# A helical minibinder against a DUF982 protein

The target is a DUF982 domain-containing protein from Alphaproteobacteria, possibly represented here by a single domain.

Target sequence: MAEHAIHPPIHLVTHPDEPVRSLEAAAKVIRRHAGDQLDRKAEHVLHQIKSAATLEQAEAAGKTFRAWAEAEGLLLVPPEDRKRA

The site consists mostly of loops. Target H7, P8, P9 and H11 present a series of rings, D17 and R21 supply charges, and L76 and V77 offer a hydrophobic patch. Helices contribute target R66 and D81. The binder, 94 residues long, meets this surface with helices 2 and 3.

Starting design: MSYSREEREEIIRLVKIALKEFARDVEEIKRLARRYRNSPELQRLIRAYEENAEEFDGAIKAALMRKNYALALLYLRIFRRDFEEFLREIERLA

Here is the predicted structure of the unmutated complex.
Amino acid sequence: MAEHAIHPPIHLVTHPDEPVRSLEAAAKVIRRHAGDQLDRKAEHVLHQIKSAATLEQAEAAGKTFRAWAEAEGLLLVPPEDRKRA
Amino acid sequence: MSYSREEREEIIRLVKIALKEFARDVEEIKRLARRYRNSPELQRLIRAYEENAEEFDGAIKAALMRKNYALALLYLRIFRRDFEEFLREIERLA
């Protein structure tokens, strides 16, 4: 599993002062959130994280994790408050 | 959240201080973007933190519009930590 850093760190509602700073931490968040019941989306994100070997793959995994966290309502800054893309 | 008058006044005071710090931090990011304009690696990092600053700016303003000063303060303090990490990473890479 790559220890690629996530810049900027991703802040979650569950631990606003302990942001996700790496793909390893992201994987732990997914497992902790899902507990014993990983759904297909969580499994896909975990697989992408575990499979990331290049910098480009790691960046893609980080973006996929962020999208998953948003869909799960975990992001500290909700979508309605974010700057428009 | 229910706060005493004294607690609310202190939170507002802290928000005002933190807003001044936020403005200075944003200006420093802009300065670093200009200083390192010829470094692709630093530019990717700086752009990511510029976007982070824009997201927090929107979140802070939304909290202030709702008069949720505790939330605004939380966002301001979290951004400050991100900014300090950004500075350390710039120093490491430069």

All structures and outcomes here are predictions, with no measurements behind them. Each trial modifies the working design, the best one so far, and is compared with it. Changes come in groups, so their individual roles are inferred.

## Trial 1: A59R and E89T

Arginine replaces binder A59, which lies against target V77, and threonine replaces E89, which touches target H7. The variant ranks far worse and has no reliable pose. Arginine may be too bulky for the space beside the valine.

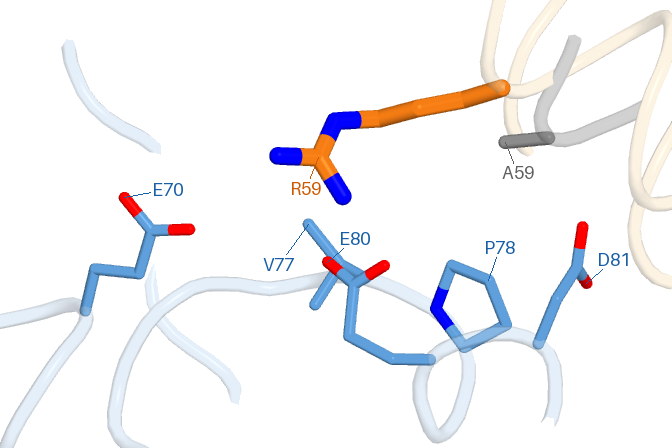
A59R near target V77 and D81, with the old side chain gray, the new one orange and target residues blue. Throughout, dashed lines are the polar contacts of just the one model drawn; the text counts only contacts that most of the models share.

## Trial 2: A62F, R66M and D82P

Binder A62 touches target D81, binder R66 forms a salt bridge with it, and binder D82 hydrogen-bonds to target H11. Changing all three is predicted to destabilize the complex greatly, leaving its geometry uncertain. Methionine cannot keep the charge pair, and proline probably distorts helix 3.

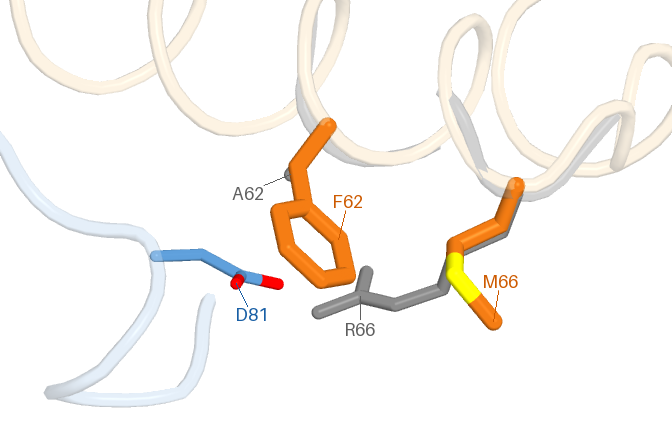
A62F and R66M beside target D81, with the variant laid onto the earlier pose.

## Trial 3: Y49F, F56V and I78Y

Y49F removes the hydroxyl from a binder residue that hydrogen-bonds to target H7. F56V shrinks a side chain on target V77, while I78Y enlarges one on target H11. The variant comes out far behind in the prediction. Its placement is unresolved, but lost hydrogen bonding and mismatched volumes are plausible causes.

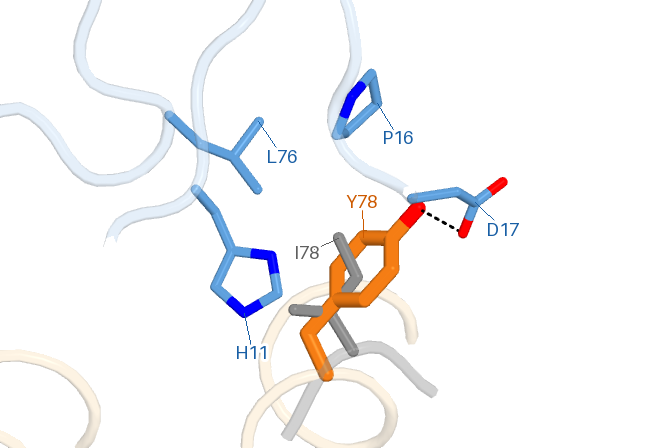
I78Y with target H11, P16, D17 and L76.

## Trial 4: I78D and D82E

Both binder positions touch target H11; one gains a charge and the other a longer acidic side chain. This design ranks far lower, with no dependable binding mode. Two carboxylates a helical turn apart may repel each other and be costly to bury.

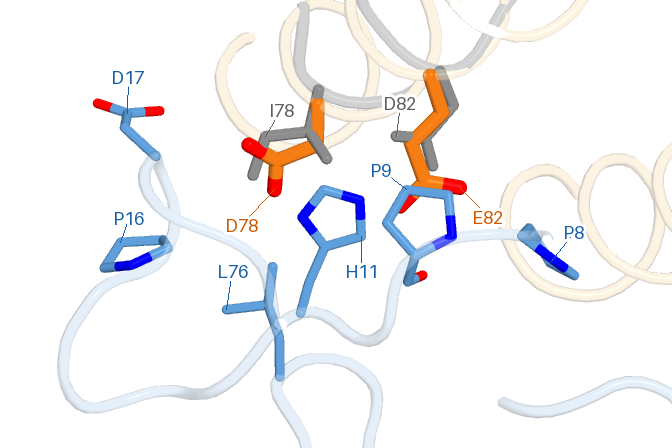
I78D and D82E near target P9 and H11, superposed on the earlier pose.

## Trial 5: L45E and E85Y

Binder L45, resting on target H7, becomes glutamate, and E85, salt-bridged to target R21, becomes tyrosine. The result ranks worse. The tyrosine touches target R21 without pairing its charge, and binder Y49 loses its hydrogen bond to target H7. A new salt bridge from binder R44 to target E59 apparently fails to compensate.

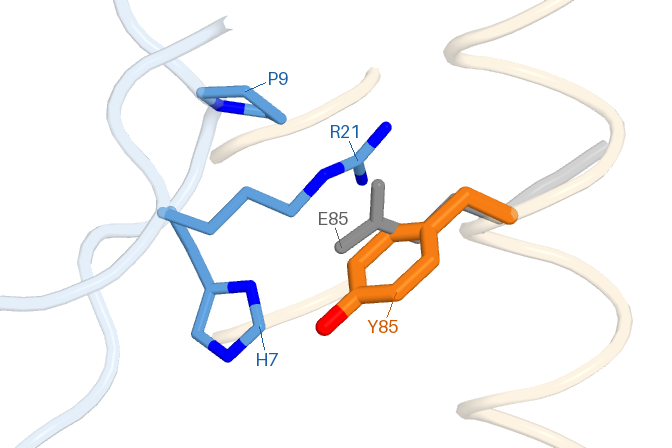
E85Y with target H7, P9 and R21.

## Trial 6: F56Y, L71R and I78A

Binder F56, on target V77, gains a hydroxyl, and I78, on target H11, shrinks to alanine. Binder L71, which has no steady partner, becomes arginine. The variant ranks better and becomes the working design.

Y56 and A78 keep their partners, while R71 grazes target L76 and D81. Binder Y75 gains a hydrogen bond to target D81, and binder L74 and R81 reach target L76 and H11, respectively, although binder A59 leaves target V77 and A62 leaves target D81. The smaller residue at 78 may let helix 3 settle closer.

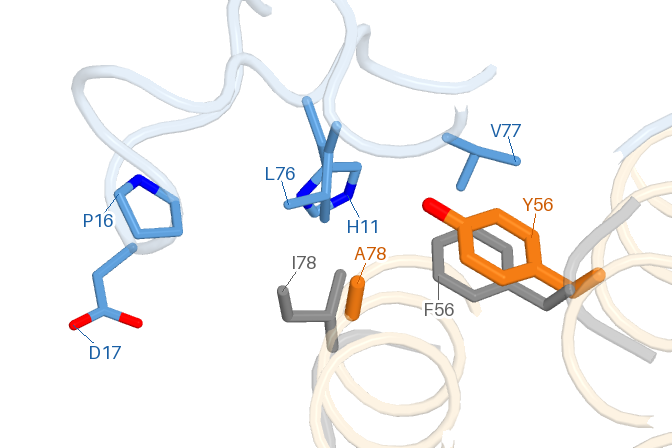
I78A and F56Y with target H11, L76 and V77.

## Trial 7: E54V, Y56V and E89I

Branched hydrophobic residues replace binder E54, which has no stable contact, Y56, on target V77, and E89, on target H7. The variant is predicted to bind much more weakly. I89 retains its partner, but V56 does not, and binder Y49 loses its hydrogen bond to target H7. Valine seems too short to substitute for the ring at 56.

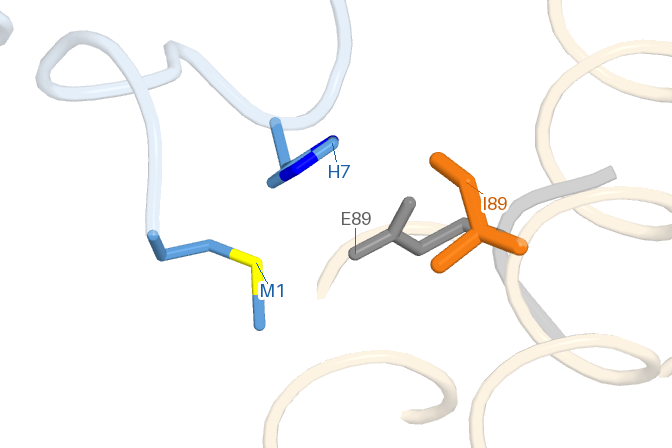
E89I with target M1 and H7.

## Trial 8: Y49S, D82A and E85Y

These changes affect three polar links: binder Y49 to target H7, D82 to target H11, and E85 to target R21. The design ranks far lower. Its pose shifts, S49 makes no steady contact, and A82 and Y85 offer only packing. Binder R81 also loses its salt bridge to target D17. Together, the original links probably fix the binder's orientation.

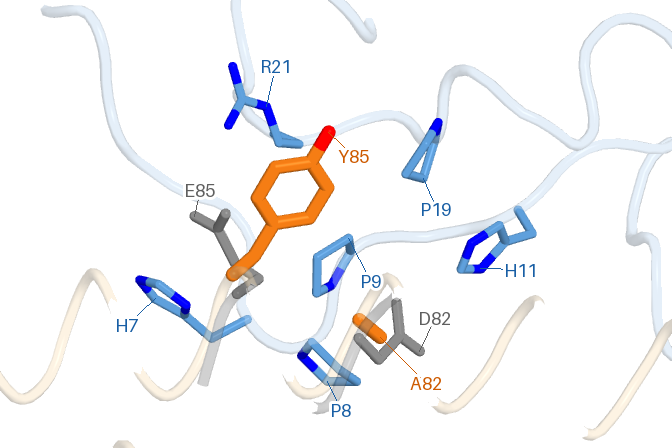
E85Y and D82A with target P9, H11 and R21.

## Trial 9: Y49F, E85L and E89R

Binder Y49 and E89, both on target H7, become phenylalanine and arginine, while leucine replaces E85, the partner of target R21. In the prediction this combination falls far behind and finds no clear docking position. A likely reason is that F49 cannot make the side-chain hydrogen bond, nor L85 the salt bridge.

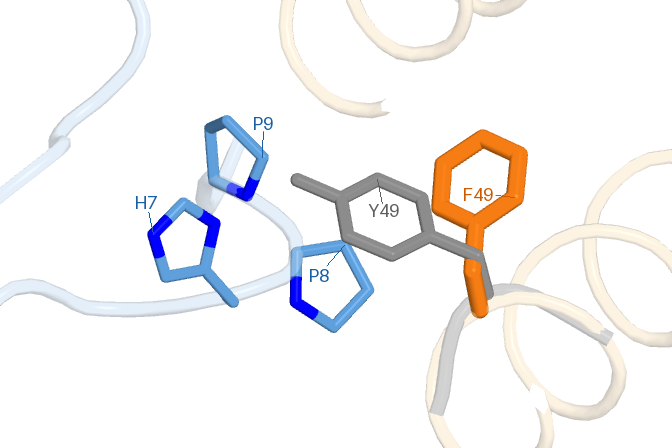
Y49F beside target H7, P8 and P9, overlaid on the earlier pose.

## Trial 10: Y56Q, A59Y and Y75V

Binder Y56 and Y75 cover target V77, and both Y75 and the backbone of A59 hydrogen-bond to target D81. Replacing the two tyrosines and adding one at 59 is predicted to destabilize the complex severely. No trustworthy pose emerges. The hydrophobic patch probably loses its cover, and Y59 may crowd it.

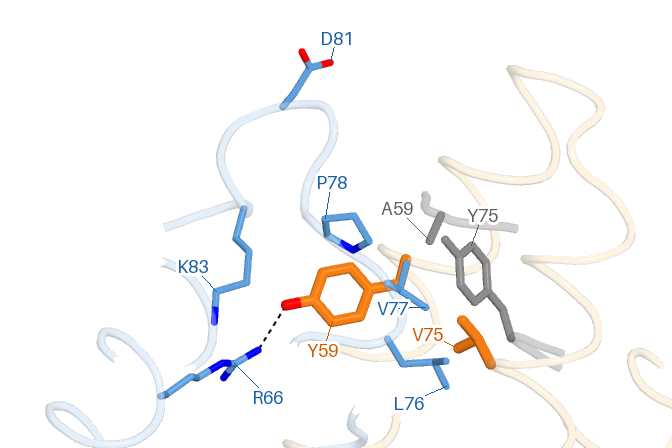
A59Y and Y75V with target L76, V77 and D81.

## Trial 11: L45M, R81K and D82F

Methionine replaces binder L45 on target H7, lysine replaces R81 opposite target D17, and phenylalanine replaces D82 on target H11. The variant ranks far worse and cannot be placed reliably. D82F, which trades a hydrogen-bonding acid for a bulky ring, is the likeliest cause, though it is not isolated.

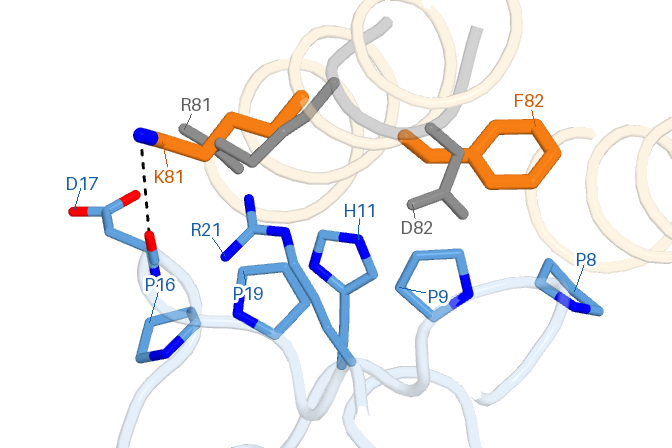
R81K and D82F with target P9, H11 and D17.

## Trial 12: E55L, E85M and E89N

Three binder glutamates become neutral: E55 and E85, salt-bridged to target R66 and R21, and E89, on target H7. Much weaker binding is predicted. Binder L55 now lies against target V77 and P79, while M85 and N89 still touch target R21 and H7. Packing alone apparently cannot repay the loss of both bridges.

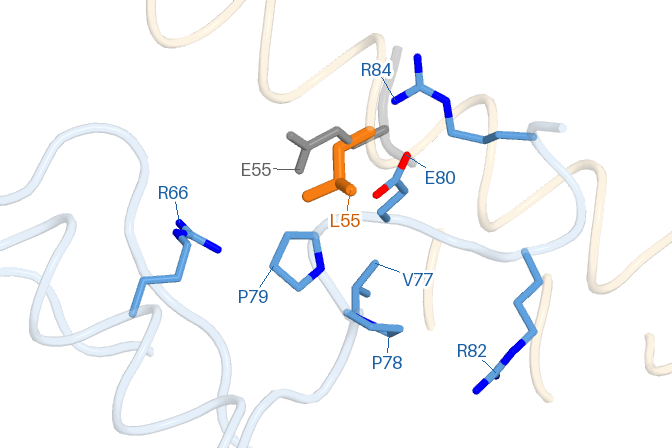
E55L with target R66, V77 and P79.

## Trial 13: L45H and Y75R

Histidine replaces binder L45 beside target H7, and arginine replaces Y75, which spans target L76, V77 and D81. The pair ranks far lower, and the model settles on no firm arrangement. Arginine could in principle pair with the aspartate, but it probably covers the hydrophobic residues poorly.

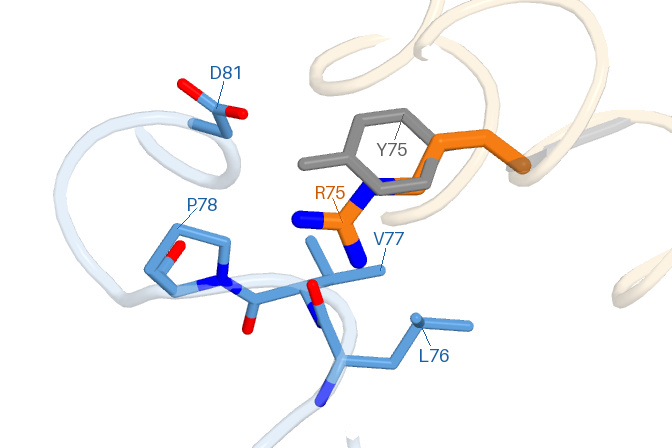
Y75R near target L76, V77 and D81, mapped onto the earlier pose.

## Trial 14: R44M, L45Q and R92M

Methionines replace binder R44, which brushes target L55, and R92, which has no steady partner. Binder L45, on target H7, becomes glutamine. The prediction puts this variant far behind, without a credible pose. The few contacts involved do not explain so large an effect.

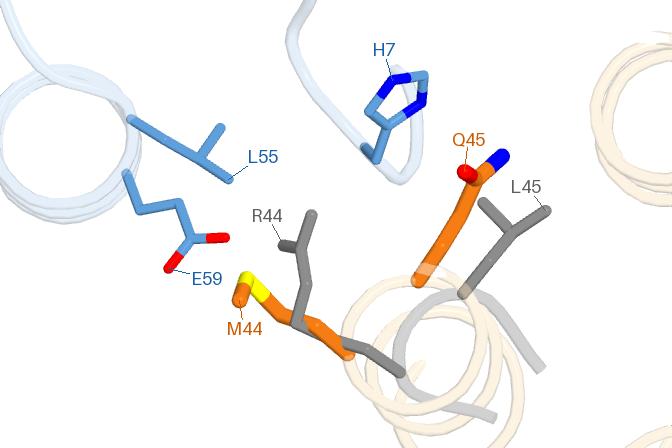
R44M and L45Q with target H7, L55 and E59.

## Trial 15: A18G, M65R and E85D

Binder A18 and M65, neither in steady contact with the target, become glycine and arginine. E85D shortens the acid that touches target P9 and pairs with target R21. This variant ranks higher and is the new working design.

D85 keeps the salt bridge but leaves the proline, R65 just reaches target A85, and G18, in helix 1, stays off the interface. Keeping the charge probably makes E85D acceptable, but the contacts do not explain the gain.

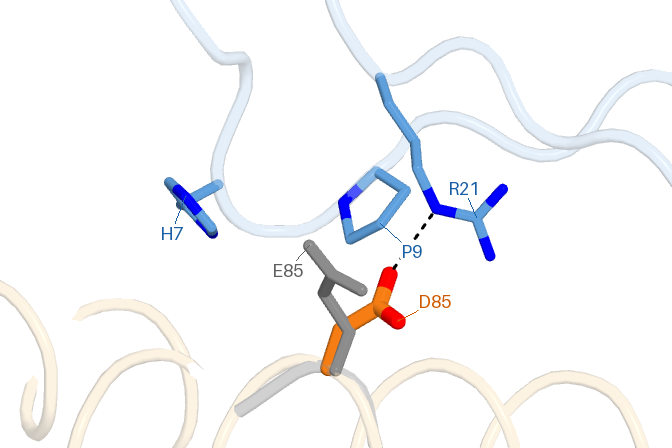
E85D with target H7, P9 and R21.

## Trial 16: R44I, Y49H and Y75I

Isoleucines replace binder R44, at the fringe near target L55, and Y75, hydrogen-bonded to target D81. Histidine replaces binder Y49 against target H7, P8 and P9. The design ranks far worse, with its contacts undetermined. Removing both tyrosines probably loosens two parts of the interface at once.

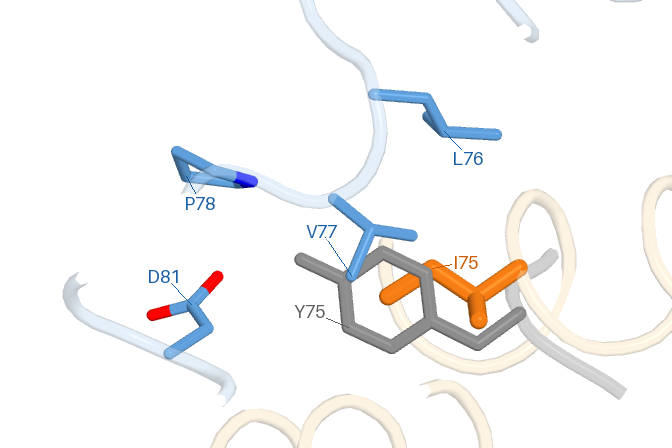
Y75I with target L76, V77 and D81.

## Trial 17: E55Y and R81Q

Neutral residues replace binder E55 and R81, which form salt bridges with target R66 and D17. The variant is predicted to bind more tightly, and both changes are kept.

Y55 hydrogen-bonds to target R66 and lies against target V77 and R82. Q81 touches target H11 and hydrogen-bonds to the backbone of target D17, while binder A59 loses its backbone bond to target D81. A hydrogen bond combined with packing may be worth more here than a charge pair, which is costly to desolvate.

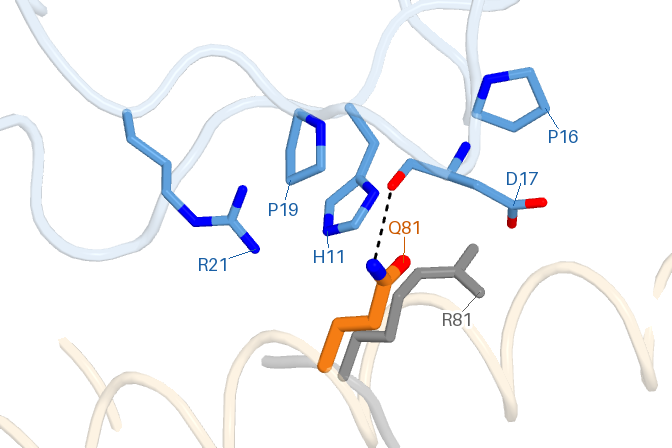
R81Q with target H11, P16 and D17.

## The final design

The best design overall comes from trial 17 and ranks far better than the start, with a confidently predicted interface. It carries A18G, E55Y, F56Y, M65R, L71R, I78A, R81Q and E85D.

Final sequence: MSYSREEREEIIRLVKIGLKEFARDVEEIKRLARRYRNSPELQRLIRAYEENAEYYDGAIKAALRRKNYARALLYLRAFRQDFEDFLREIERLA

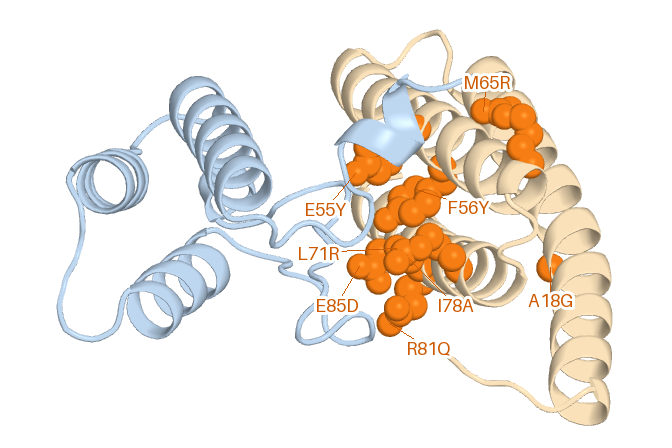
The final complex, with the target pale blue, the binder pale orange and side chains that differ from the start as orange spheres.

## What the target asks of a binder

The predictions favor aromatic residues on the target's loops: binder Y49 against target H7, P8 and P9, and binder Y55, Y56 and Y75 around target V77. Tyrosine seems especially suitable at 49, 55 and 75, where it also hydrogen-bonds to target H7, R66 and D81, respectively.

Along helix 3, they favor a small residue at 78, glutamine at 81 and aspartate at 82 around target H11, plus an acid at 85 for target R21. The best design also retains binder L45 and E89 on target H7, and binder R66 opposite target D81.

Although no change is tested alone, the predictions argue against removing the interface rings, adding bulk at binder 59, 78 or 82, putting proline in helix 3, or exchanging a salt bridge for packing with no polar bond to replace it.